# Swaps at the binding loops of a nanobody against a bacterial lipocalin-like protein

The most distinctive residue of this site is an aspartate. It sits in a loop of the target with a glutamate beside it and another aspartate close by, so the binder meets a patch of negative charge. Around that patch lie an exposed tryptophan, a tyrosine, a few aliphatic side chains and a strand edge whose backbone is open to hydrogen bonding. The target is a lipocalin-like domain-containing protein from bacteria, and the binder is a nanobody.

Target sequence: MNKSEKAVLGAWRITDMEVWDADYFDSEVPAHITLRDDLTGAFQFGLVQGDIDARVGGVGGVALVEFSWSGFDENDPMSGRGWLEVTGDQAQGRIFIHLGDDSAFTAVRAG

Starting binder sequence: QVQLVESGGGLVQAGGSLRLSCTASGRTDSLKVVAWFRQAPGKERDRVSAIYWKVDITWYHDSVKGRFTISRDNAKNTVYLQMNSLKPEDTAVYYCAAATSHRGPSERYFDYWGQGTQVTVSS

Here is the predicted structure of the unmutated complex.
Amino acid sequence: MNKSEKAVLGAWRITDMEVWDADYFDSEVPAHITLRDDLTGAFQFGLVQGDIDARVGGVGGVALVEFSWSGFDENDPMSGRGWLEVTGDQAQGRIFIHLGDDSAFTAVRAG
Amino acid sequence: QVQLVESGGGLVQAGGSLRLSCTASGRTDSLKVVAWFRQAPGKERDRVSAIYWKVDITWYHDSVKGRFTISRDNAKNTVYLQMNSLKPEDTAVYYCAAATSHRGPSERYFDYWGQGTQVTVSS
């Protein structure tokens, strides 16, 4: 596993979203993205959750994660894509909902 | 199918109050979000407030925070918008809208719309 891949692993706490307020995105669980060493992962914000399939790249100390996801809006199937840029313990990105809105987000490493 | 009917609009002096109602009928058990939008003449339709049905969480546009309150009465399938300290800038047609998914706040993802109710705030 290269340095960029190692840099993105673990849990990320979503701290802000462009189109969702914290009252919503933290309503069920603290909003988060997790990446595992096989570059699968998961996220949840509010009632939207997804399983992640990721690819990692990057240059100059910035790791770029590009991913697709498949999951649910409660019990209804939902899917999309997104990306995440990691610098140290800080991250920013965007989550896209298939046939829905997309939202920027910021995150910090959770522990 | 869901039908939404708004009521409670009218003419009011600046500083006054109005309460809008939106009553839902039909297959209302699929609704996940109810929102109020408003459209002033020559402007785009903007989301003013919303209630996330499952989690009972409310949202307000910054221009109305502290003045408007959204609430619901599940027994009556009705959502209310209490509008206090009204300003001439609040003059618009107010629409109730409902969505069956959390796909986002854009108006195109709201599946059902009322006919609108006029609110006019005179100075």

Residues are numbered sequentially along each chain shown, not by an antibody scheme. The aspartate is the target's Asp73, and its acidic neighbours are Glu74 and Asp76. In the starting model, the binder's Lys32 (CDR1) forms salt bridges with all three.

Structures and outcomes alike come from a prediction model, not from measurement, and real binding may differ. Each step is compared with the best design so far, and a swap is carried forward only when it is predicted to bind better.

## Step 1: H102Y with R103N

Both swaps are in CDR3. The binder's His102 packs against the target's Tyr24, Leu47 and Asp73, and hydrogen-bonds to Asp73 through both side chain and backbone. Its neighbour Arg103 shares a backbone-to-backbone hydrogen bond with the target's Asp101.

H102Y with R103N in the binder: predicted to weaken binding to the target by a large margin. The model finds no placement it trusts, so there are no new contacts to read, and the pair cannot be split into separate effects.

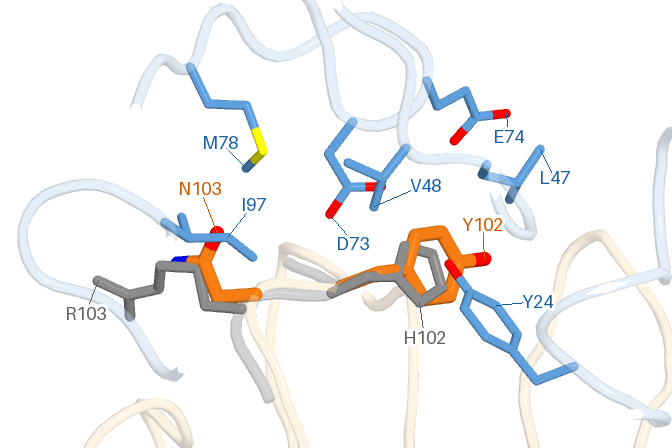
H102Y and R103N beside the target's Tyr24, Leu47, Val48, Asp73, Glu74, Met78 and Ile97, with the old side chains gray, the new ones orange and the target's residues blue. Throughout, dashed lines are the polar contacts of just the one model drawn; the description keeps to bonds found in a majority of the models.

## Step 2: Y52R

The binder's Tyr52, in CDR2, packs against the target's Trp20 and Tyr24.

If the binder undergoes Y52R, its complex with the target is expected to form less readily. The new Arg52 hydrogen-bonds to Tyr24 and forms salt bridges with Asp73 and Glu74, but the whole pose shifts. Lys32 loses its own salt bridges to those two acids, and the binder's Asp62 ends up near the target's Asp21, like charge facing like. Arg52 probably takes over charge pairing that Lys32 already supplied, at the cost of the aromatic packing.

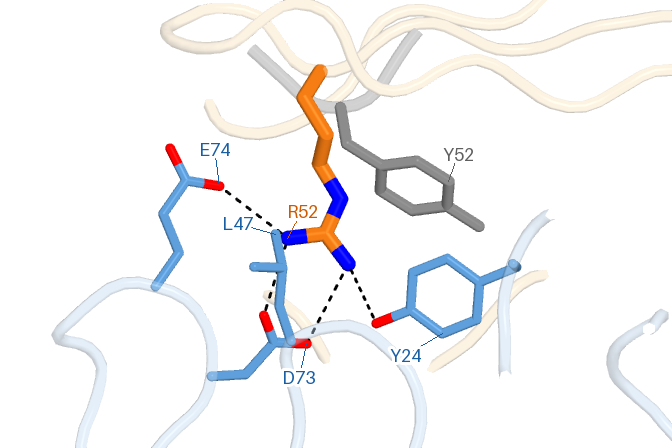
Y52R near the target's Tyr24, Leu47, Asp73 and Glu74, with the old binder laid onto the new pose.

## Step 3: R103L

Arg103 in CDR3 is swapped alone this time. Its listed contact is the backbone-to-backbone hydrogen bond with the target's Asp101.

In this model, R103L appears to leave the binder much worse at binding the target. No trustworthy placement emerges. Leucine has a backbone too, so the lost contact alone does not explain the result; the missing positive charge, close to an acidic residue, may matter.

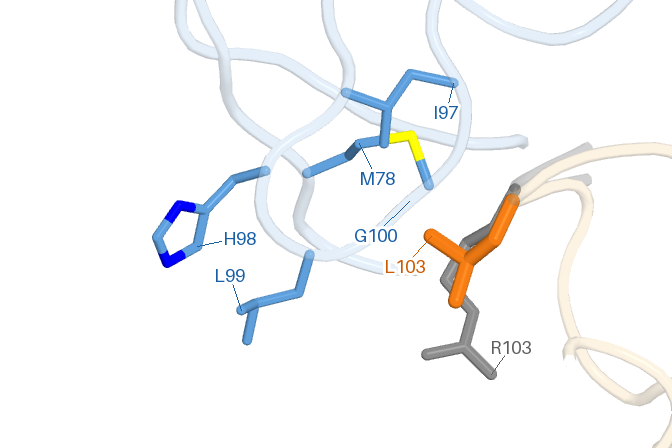
R103L beside the target's Met78, Ile97, His98, Leu99 and Gly100.

## Step 4: P105I

The binder's Pro105, also in CDR3, packs against the target's Val19 and Asp101.

P105I probably impairs binding, and severely. Again the model settles on no dependable pose. Isoleucine is hydrophobic like proline, so the contacts offer no clear reason.

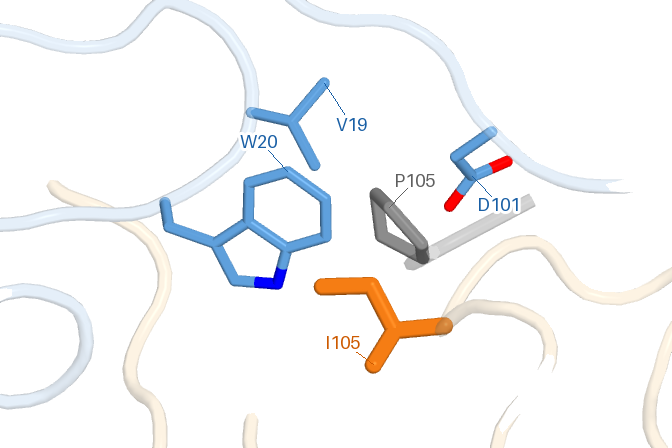
P105I beside the target's Val19, Trp20 and Asp101.

## Step 5: P105K

The same proline, with the same two packing contacts, now gives way to a long, positively charged side chain.

The P105K variant binds the target worse, probably. Lys105 still packs against Val19, and its backbone hydrogen-bonds to Asp101, but no salt bridge to that aspartate appears. Meanwhile the binder's Ser106 loses both its hydrogen bonds to Asp101, and Tyr109 no longer packs against Leu99. One gained hydrogen bond likely fails to repay those losses.

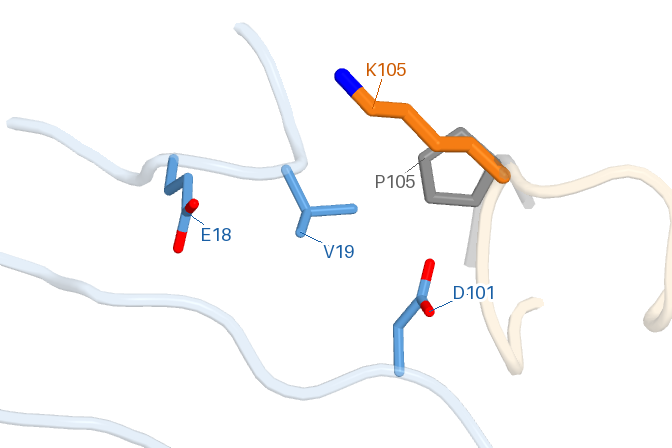
P105K beside the target's Glu18, Val19 and Asp101.

## Step 6: I57S

The binder's Ile57, in CDR2, packs against the target's Asp23.

I57S in the binder: predicted to strengthen binding to the target. Ser57 keeps the packing and adds a side-chain hydrogen bond to the backbone of Asp23, while the binder's Val55 now also packs against Glu28. A small polar side chain probably suits this polar spot better than a greasy one. Ser57 is carried forward.

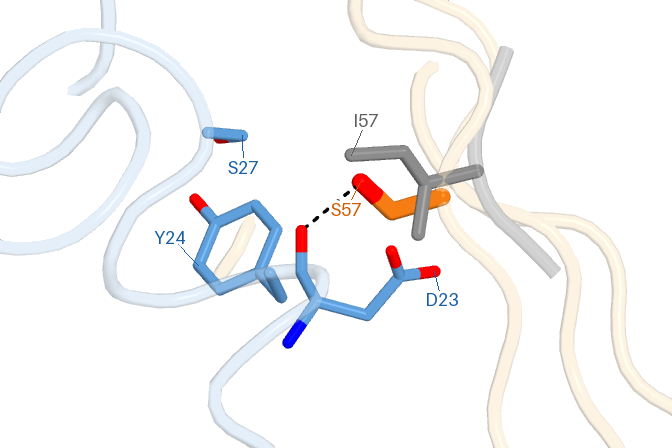
I57S beside the target's Asp23, Tyr24 and Ser27.

## Step 7: P105A

Pro105 still packs against the target's Val19 and Asp101. Alanine trims it to a single methyl group.

If the binder undergoes P105A, its complex with the target is expected to form less readily. The backbone of Ala105 hydrogen-bonds to Asp101, but the packing goes. So do the backbone hydrogen bond from Ser106 to Asp101 and the packing of Tyr109 on Leu99. As with lysine here, the gain probably does not cover the losses next door.

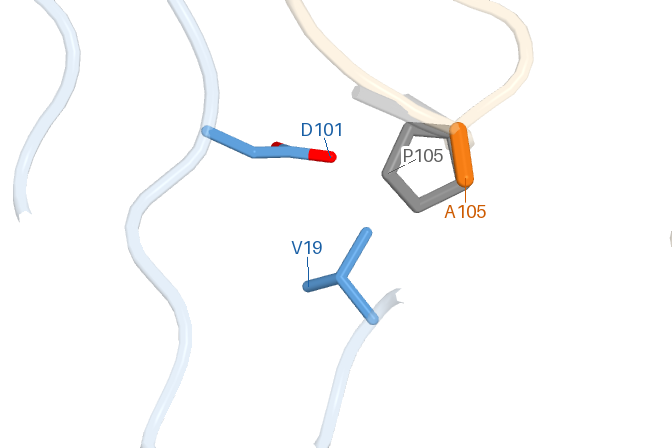
P105A beside the target's Val19 and Asp101.

## Step 8: W53L

The binder's Trp53 lies in CDR2 but makes no steady contact with the target.

In this model, W53L appears to leave the binder better at binding the target. Leu53 makes no steady contact either. The only listed change is at Lys32, which now packs against Glu74 instead of forming a salt bridge with it. That does not explain an improvement, so the cause stays open. Leu53 joins Ser57 in the best design so far.

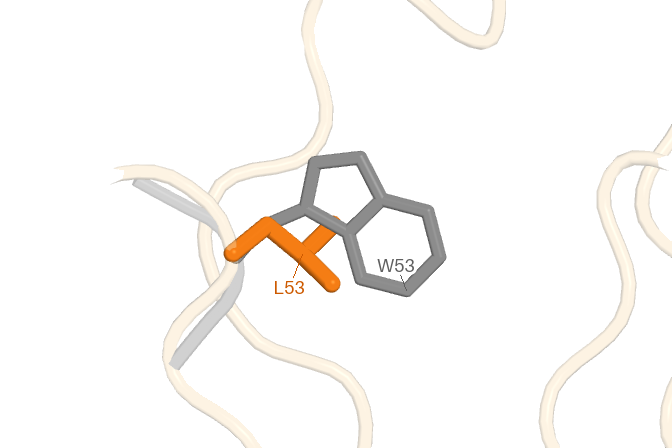
W53L, where no target residue is close enough to be drawn.

## Step 9: W59K with R103Y

The binder's Trp59 (CDR2) packs against the target's Asp21. Arg103 now packs against Gly100, reaches the backbone of Leu99 with a side-chain hydrogen bond, and keeps its backbone pairing with Asp101.

W59K with R103Y probably impairs binding, and by a large margin. Yet Lys59 gains a salt bridge with Asp21, and Tyr103 packs against Met78, Leu99 and Gly100 with the backbone pairing intact. The listed losses are small: Val55 leaves Glu28, and Ser106 loses its side-chain hydrogen bond to Asp101. The contacts do not account for so large a drop.

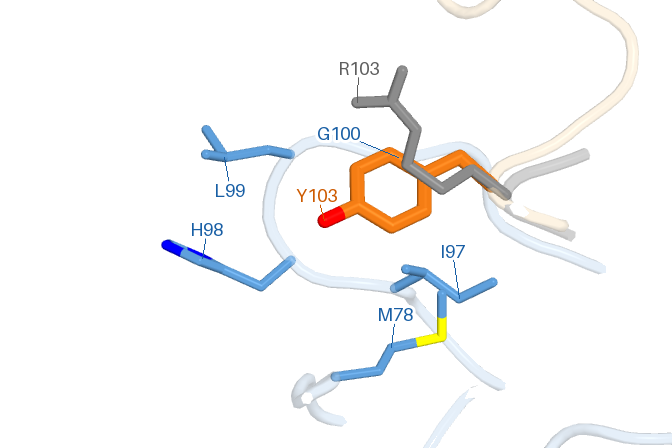
R103Y, one of this step's two swaps, beside the target's Met78, Ile97, His98, Leu99 and Gly100.

## Step 10: R103Y

Here the tyrosine swap stands alone, replacing the same Arg103 contacts with Leu99, Gly100 and Asp101.

The R103Y variant binds the target worse, probably, though the drop is smaller than for the pair in step 9. That suggests W59K adds harm of its own, despite its salt bridge. Tyr103 makes the same contacts as before, but Ser106 loses both hydrogen bonds to Asp101. Losing arginine's positive charge near that aspartate may also count.

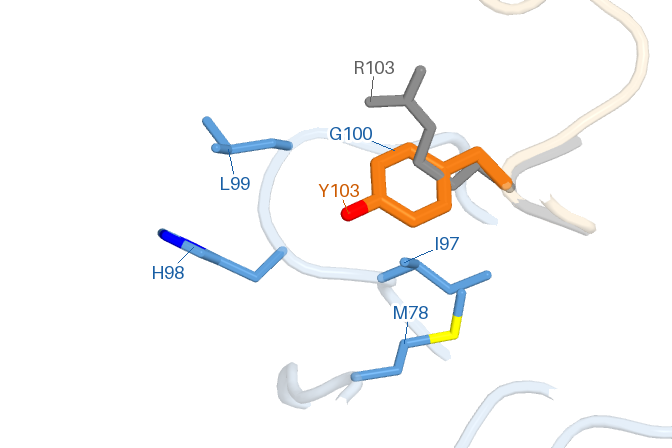
R103Y alone beside the target's Met78, Ile97, His98, Leu99 and Gly100.

## Step 11: K54L with Y109G

The binder's Lys54 (CDR2) packs against the target's Leu47 and Glu74. Tyr109 (CDR3) packs against Leu99, Gly100 and Asp101, and its side chain hydrogen-bonds to the backbone of Gly100.

K54L with Y109G in the binder: predicted to weaken binding to the target. Leu54 keeps only Leu47, and Gly109 has no steady contact. The binder's Arg108 partly compensates, with a salt bridge to Asp101 and a hydrogen bond to the backbone of Gly100. Lost polarity beside Glu74 and lost side-chain bulk at 109 could both contribute; this step cannot separate them.

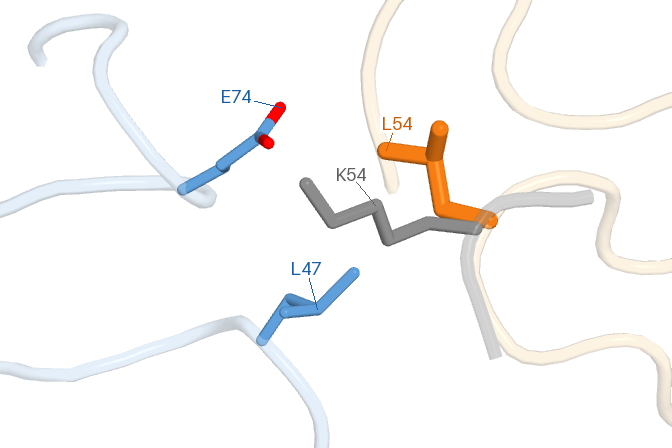
K54L, one of this step's two swaps, beside the target's Leu47 and Glu74.

## Step 12: V55S

The binder's Val55, in the middle of CDR2, packs against the target's Tyr24, Ser27, Glu28 and Leu47.

If the binder undergoes V55S, its complex with the target is expected to form far less readily. Ser55 keeps only a faint contact with Ser27. New salt bridges from Lys32 and Lys54 to Glu74 do not rescue the design. Serine is probably too small and too polar to replace valine's hydrophobic packing.

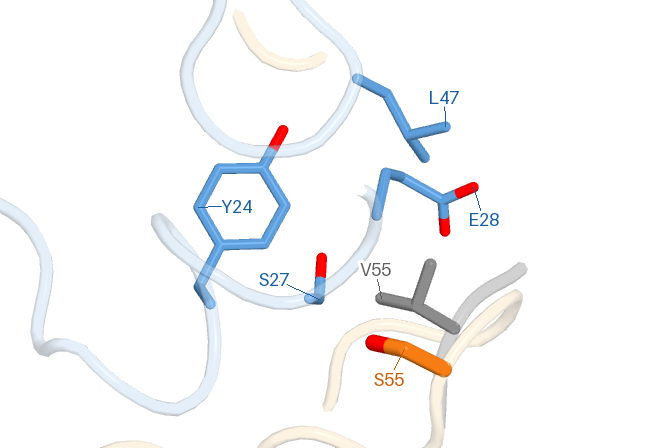
V55S beside the target's Tyr24, Ser27, Glu28 and Leu47.

## Step 13: K54H with Y109M

Lys54 and Tyr109 change together again, from the same contacts as in step 11, this time to histidine and methionine.

In this model, K54H with Y109M appears to leave the binder better at binding the target. His54 hydrogen-bonds to Glu74 and packs against it, giving up Leu47. Met109 keeps only Gly100. Elsewhere, Lys32 regains its salt bridge with Glu74, and Arg103 now packs against Met78 and Ile97. The polar contact at Glu74 may help, but neither swap can claim the gain alone. Both are carried forward.

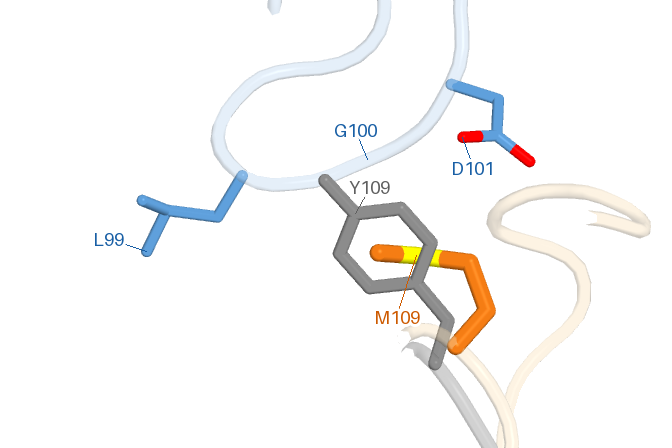
Y109M, one of this step's two swaps, beside the target's Leu99, Gly100 and Asp101.

## Step 14: S101N with G104K

Both residues are in CDR3 and make only slight contact: the binder's Ser101 with the target's Asp73, and Gly104 with Trp20 and Asp101.

S101N with G104K probably impairs binding, and severely. The model offers no reliable pose. Both swaps add bulk where the loop lies close to the target, which may be the trouble, but their shares are unknown.

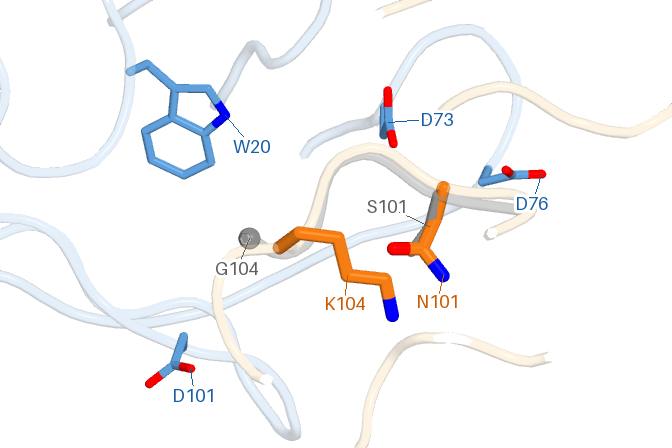
S101N and G104K beside the target's Trp20, Asp73, Asp76 and Asp101.

## Step 15: P105A on the updated design

This swap returns with His54 and Met109 now in place. Pro105 has its usual packing on the target's Val19 and Asp101.

The P105A variant binds the target about equally, probably. Ala105 again trades that packing for a backbone hydrogen bond to Asp101, but this time no neighbouring contact is lost, which may be why the trade comes out even. With no gain predicted, proline stays.

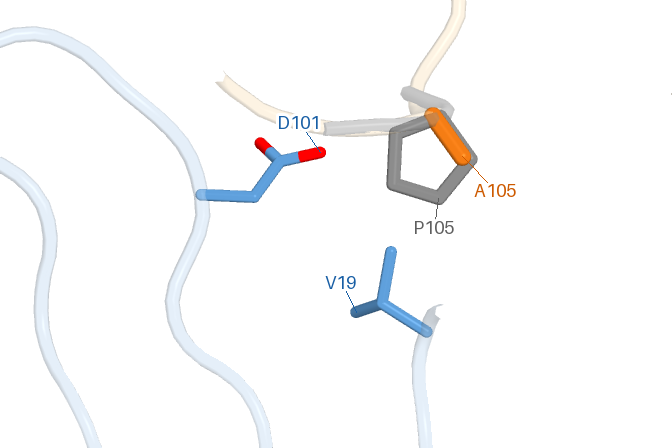
P105A in the updated design, beside the target's Val19 and Asp101.

## Step 16: S106E with M109Y

The binder's Ser106 (CDR3) hydrogen-bonds to the target's Asp101 through both backbone and side chain. Met109 packs against Gly100.

S106E with M109Y in the binder: predicted to weaken binding to the target. Tyr109 hydrogen-bonds to the backbone of Gly100 and Asp101 and packs against both, but Glu106 loses the serine's hydrogen bonds and sits close to Asp101. Arg103 also gives up Met78 and Ile97. Repulsion between the two acids is a likely cause, though the swaps are not tested apart.

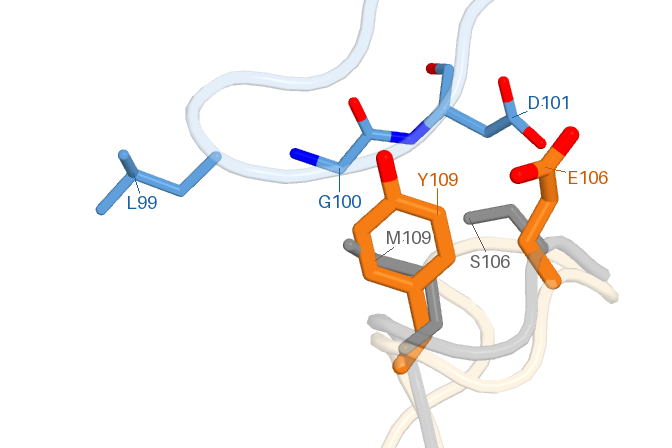
S106E and M109Y beside the target's Leu99, Gly100 and Asp101.

## Step 17: H102A

His102 packs against the target's Tyr24, Leu47 and Asp73, with side-chain and backbone hydrogen bonds to Asp73.

If the binder undergoes H102A, its complex with the target is expected to form less readily. Ala102 keeps only the backbone hydrogen bond. New hydrogen bonds from Tyr52 to Trp20 and from Arg103 to the backbone of Pro77 do not make up the difference. Alanine probably lacks the size and polarity to fill histidine's role.

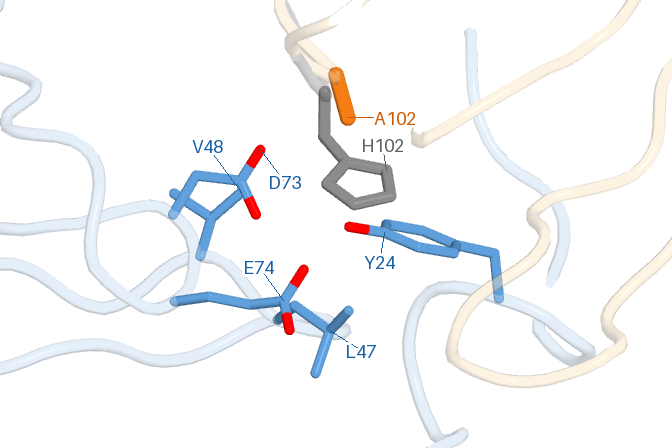
H102A beside the target's Tyr24, Leu47, Val48, Asp73 and Glu74.

## Step 18: G104R

Gly104, lightly touching the target's Trp20 and Asp101, is now swapped by itself.

In this model, G104R appears to leave the binder much worse at binding the target. No pose earns confidence. Arginine's charge should suit nearby Asp101, so its size is the likelier problem.

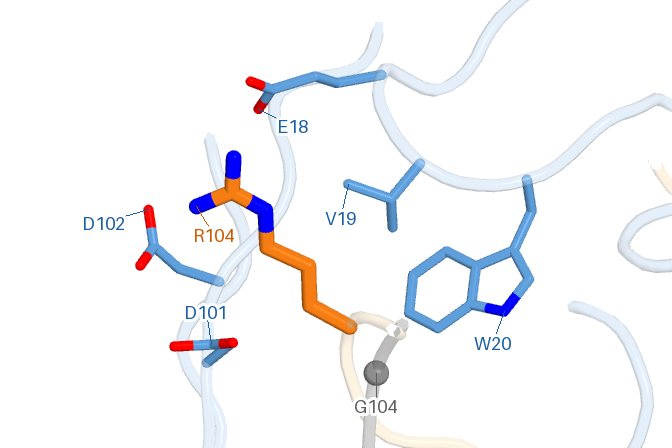
G104R beside the target's Glu18, Val19, Trp20, Asp101 and Asp102.

## Step 19: R103E

Arg103 now packs against the target's Met78, Ile97 and Gly100, hydrogen-bonds to the backbone of His98 through its side chain, and pairs with Asp101 backbone to backbone.

R103E probably impairs binding, and severely. The model again has no pose to trust. Reversing the charge near Asp101 is the likely reason.

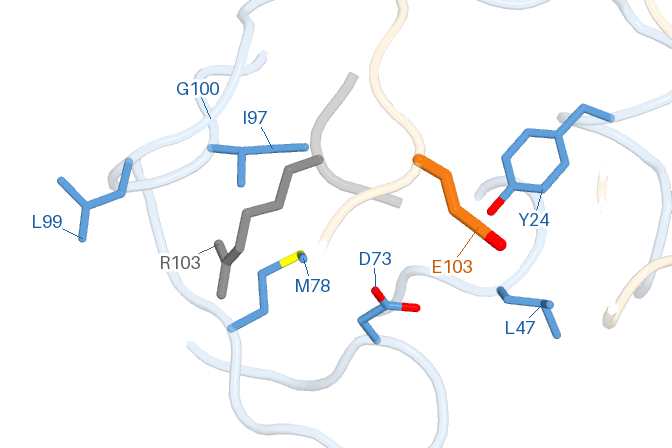
R103E, laid onto the earlier design's pose, beside the target's Tyr24, Leu47, Asp73, Met78, Ile97, Leu99 and Gly100.

## The best design

The best design overall is the one reached at step 13, carrying W53L, K54H, I57S and Y109M. It is predicted to bind far better than the starting nanobody, and the model is confident of its interface.

Final binder sequence: QVQLVESGGGLVQAGGSLRLSCTASGRTDSLKVVAWFRQAPGKERDRVSAIYLHVDSTWYHDSVKGRFTISRDNAKNTVYLQMNSLKPEDTAVYYCAAATSHRGPSERMFDYWGQGTQVTVSS

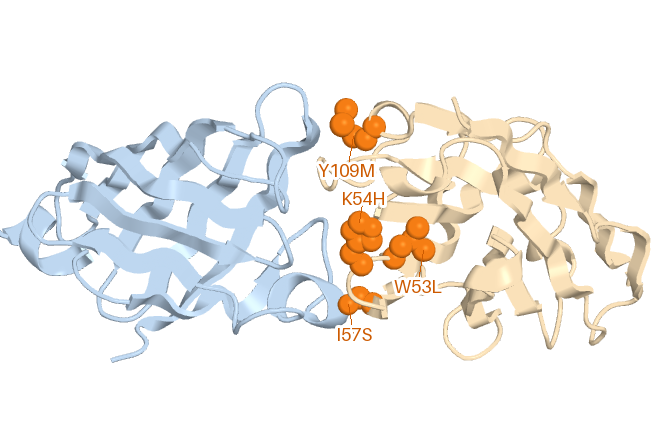
The whole final complex, target pale blue and binder pale orange, with the side chains that differ from the start as orange spheres.

## What this target wants from a binder

The predictions favor a binder that answers the target's acidic patch with positive or polar side chains while keeping a few well-packed hydrophobic contacts. Lys32 faces Asp73, Glu74 and Asp76; it was never swapped, so its importance is inferred from its contacts.

In CDR2, position 52 favors tyrosine over arginine, and 55 needs a hydrophobic side chain such as valine. Serine does well at 57, where it reaches the backbone of Asp23. Histidine at 54 and methionine at 109 work as a pair, but their separate worth is unknown. Leucine at 53 helps for no visible reason.

In CDR3, position 102 favors histidine over alanine. Arginine looks best at 103: leucine, tyrosine and glutamate all fare worse there alone. Glycine at 104 should stay small. Position 105 favors proline over isoleucine and lysine, while alanine's effect depends on the rest of the design. Serine at 106 is worth keeping for its hydrogen bonds to Asp101.

Above all, the predictions advise against negative charge near Asp101 and bulk at 104. They also warn that a new salt bridge is not enough by itself: several variants gain one and still rank lower.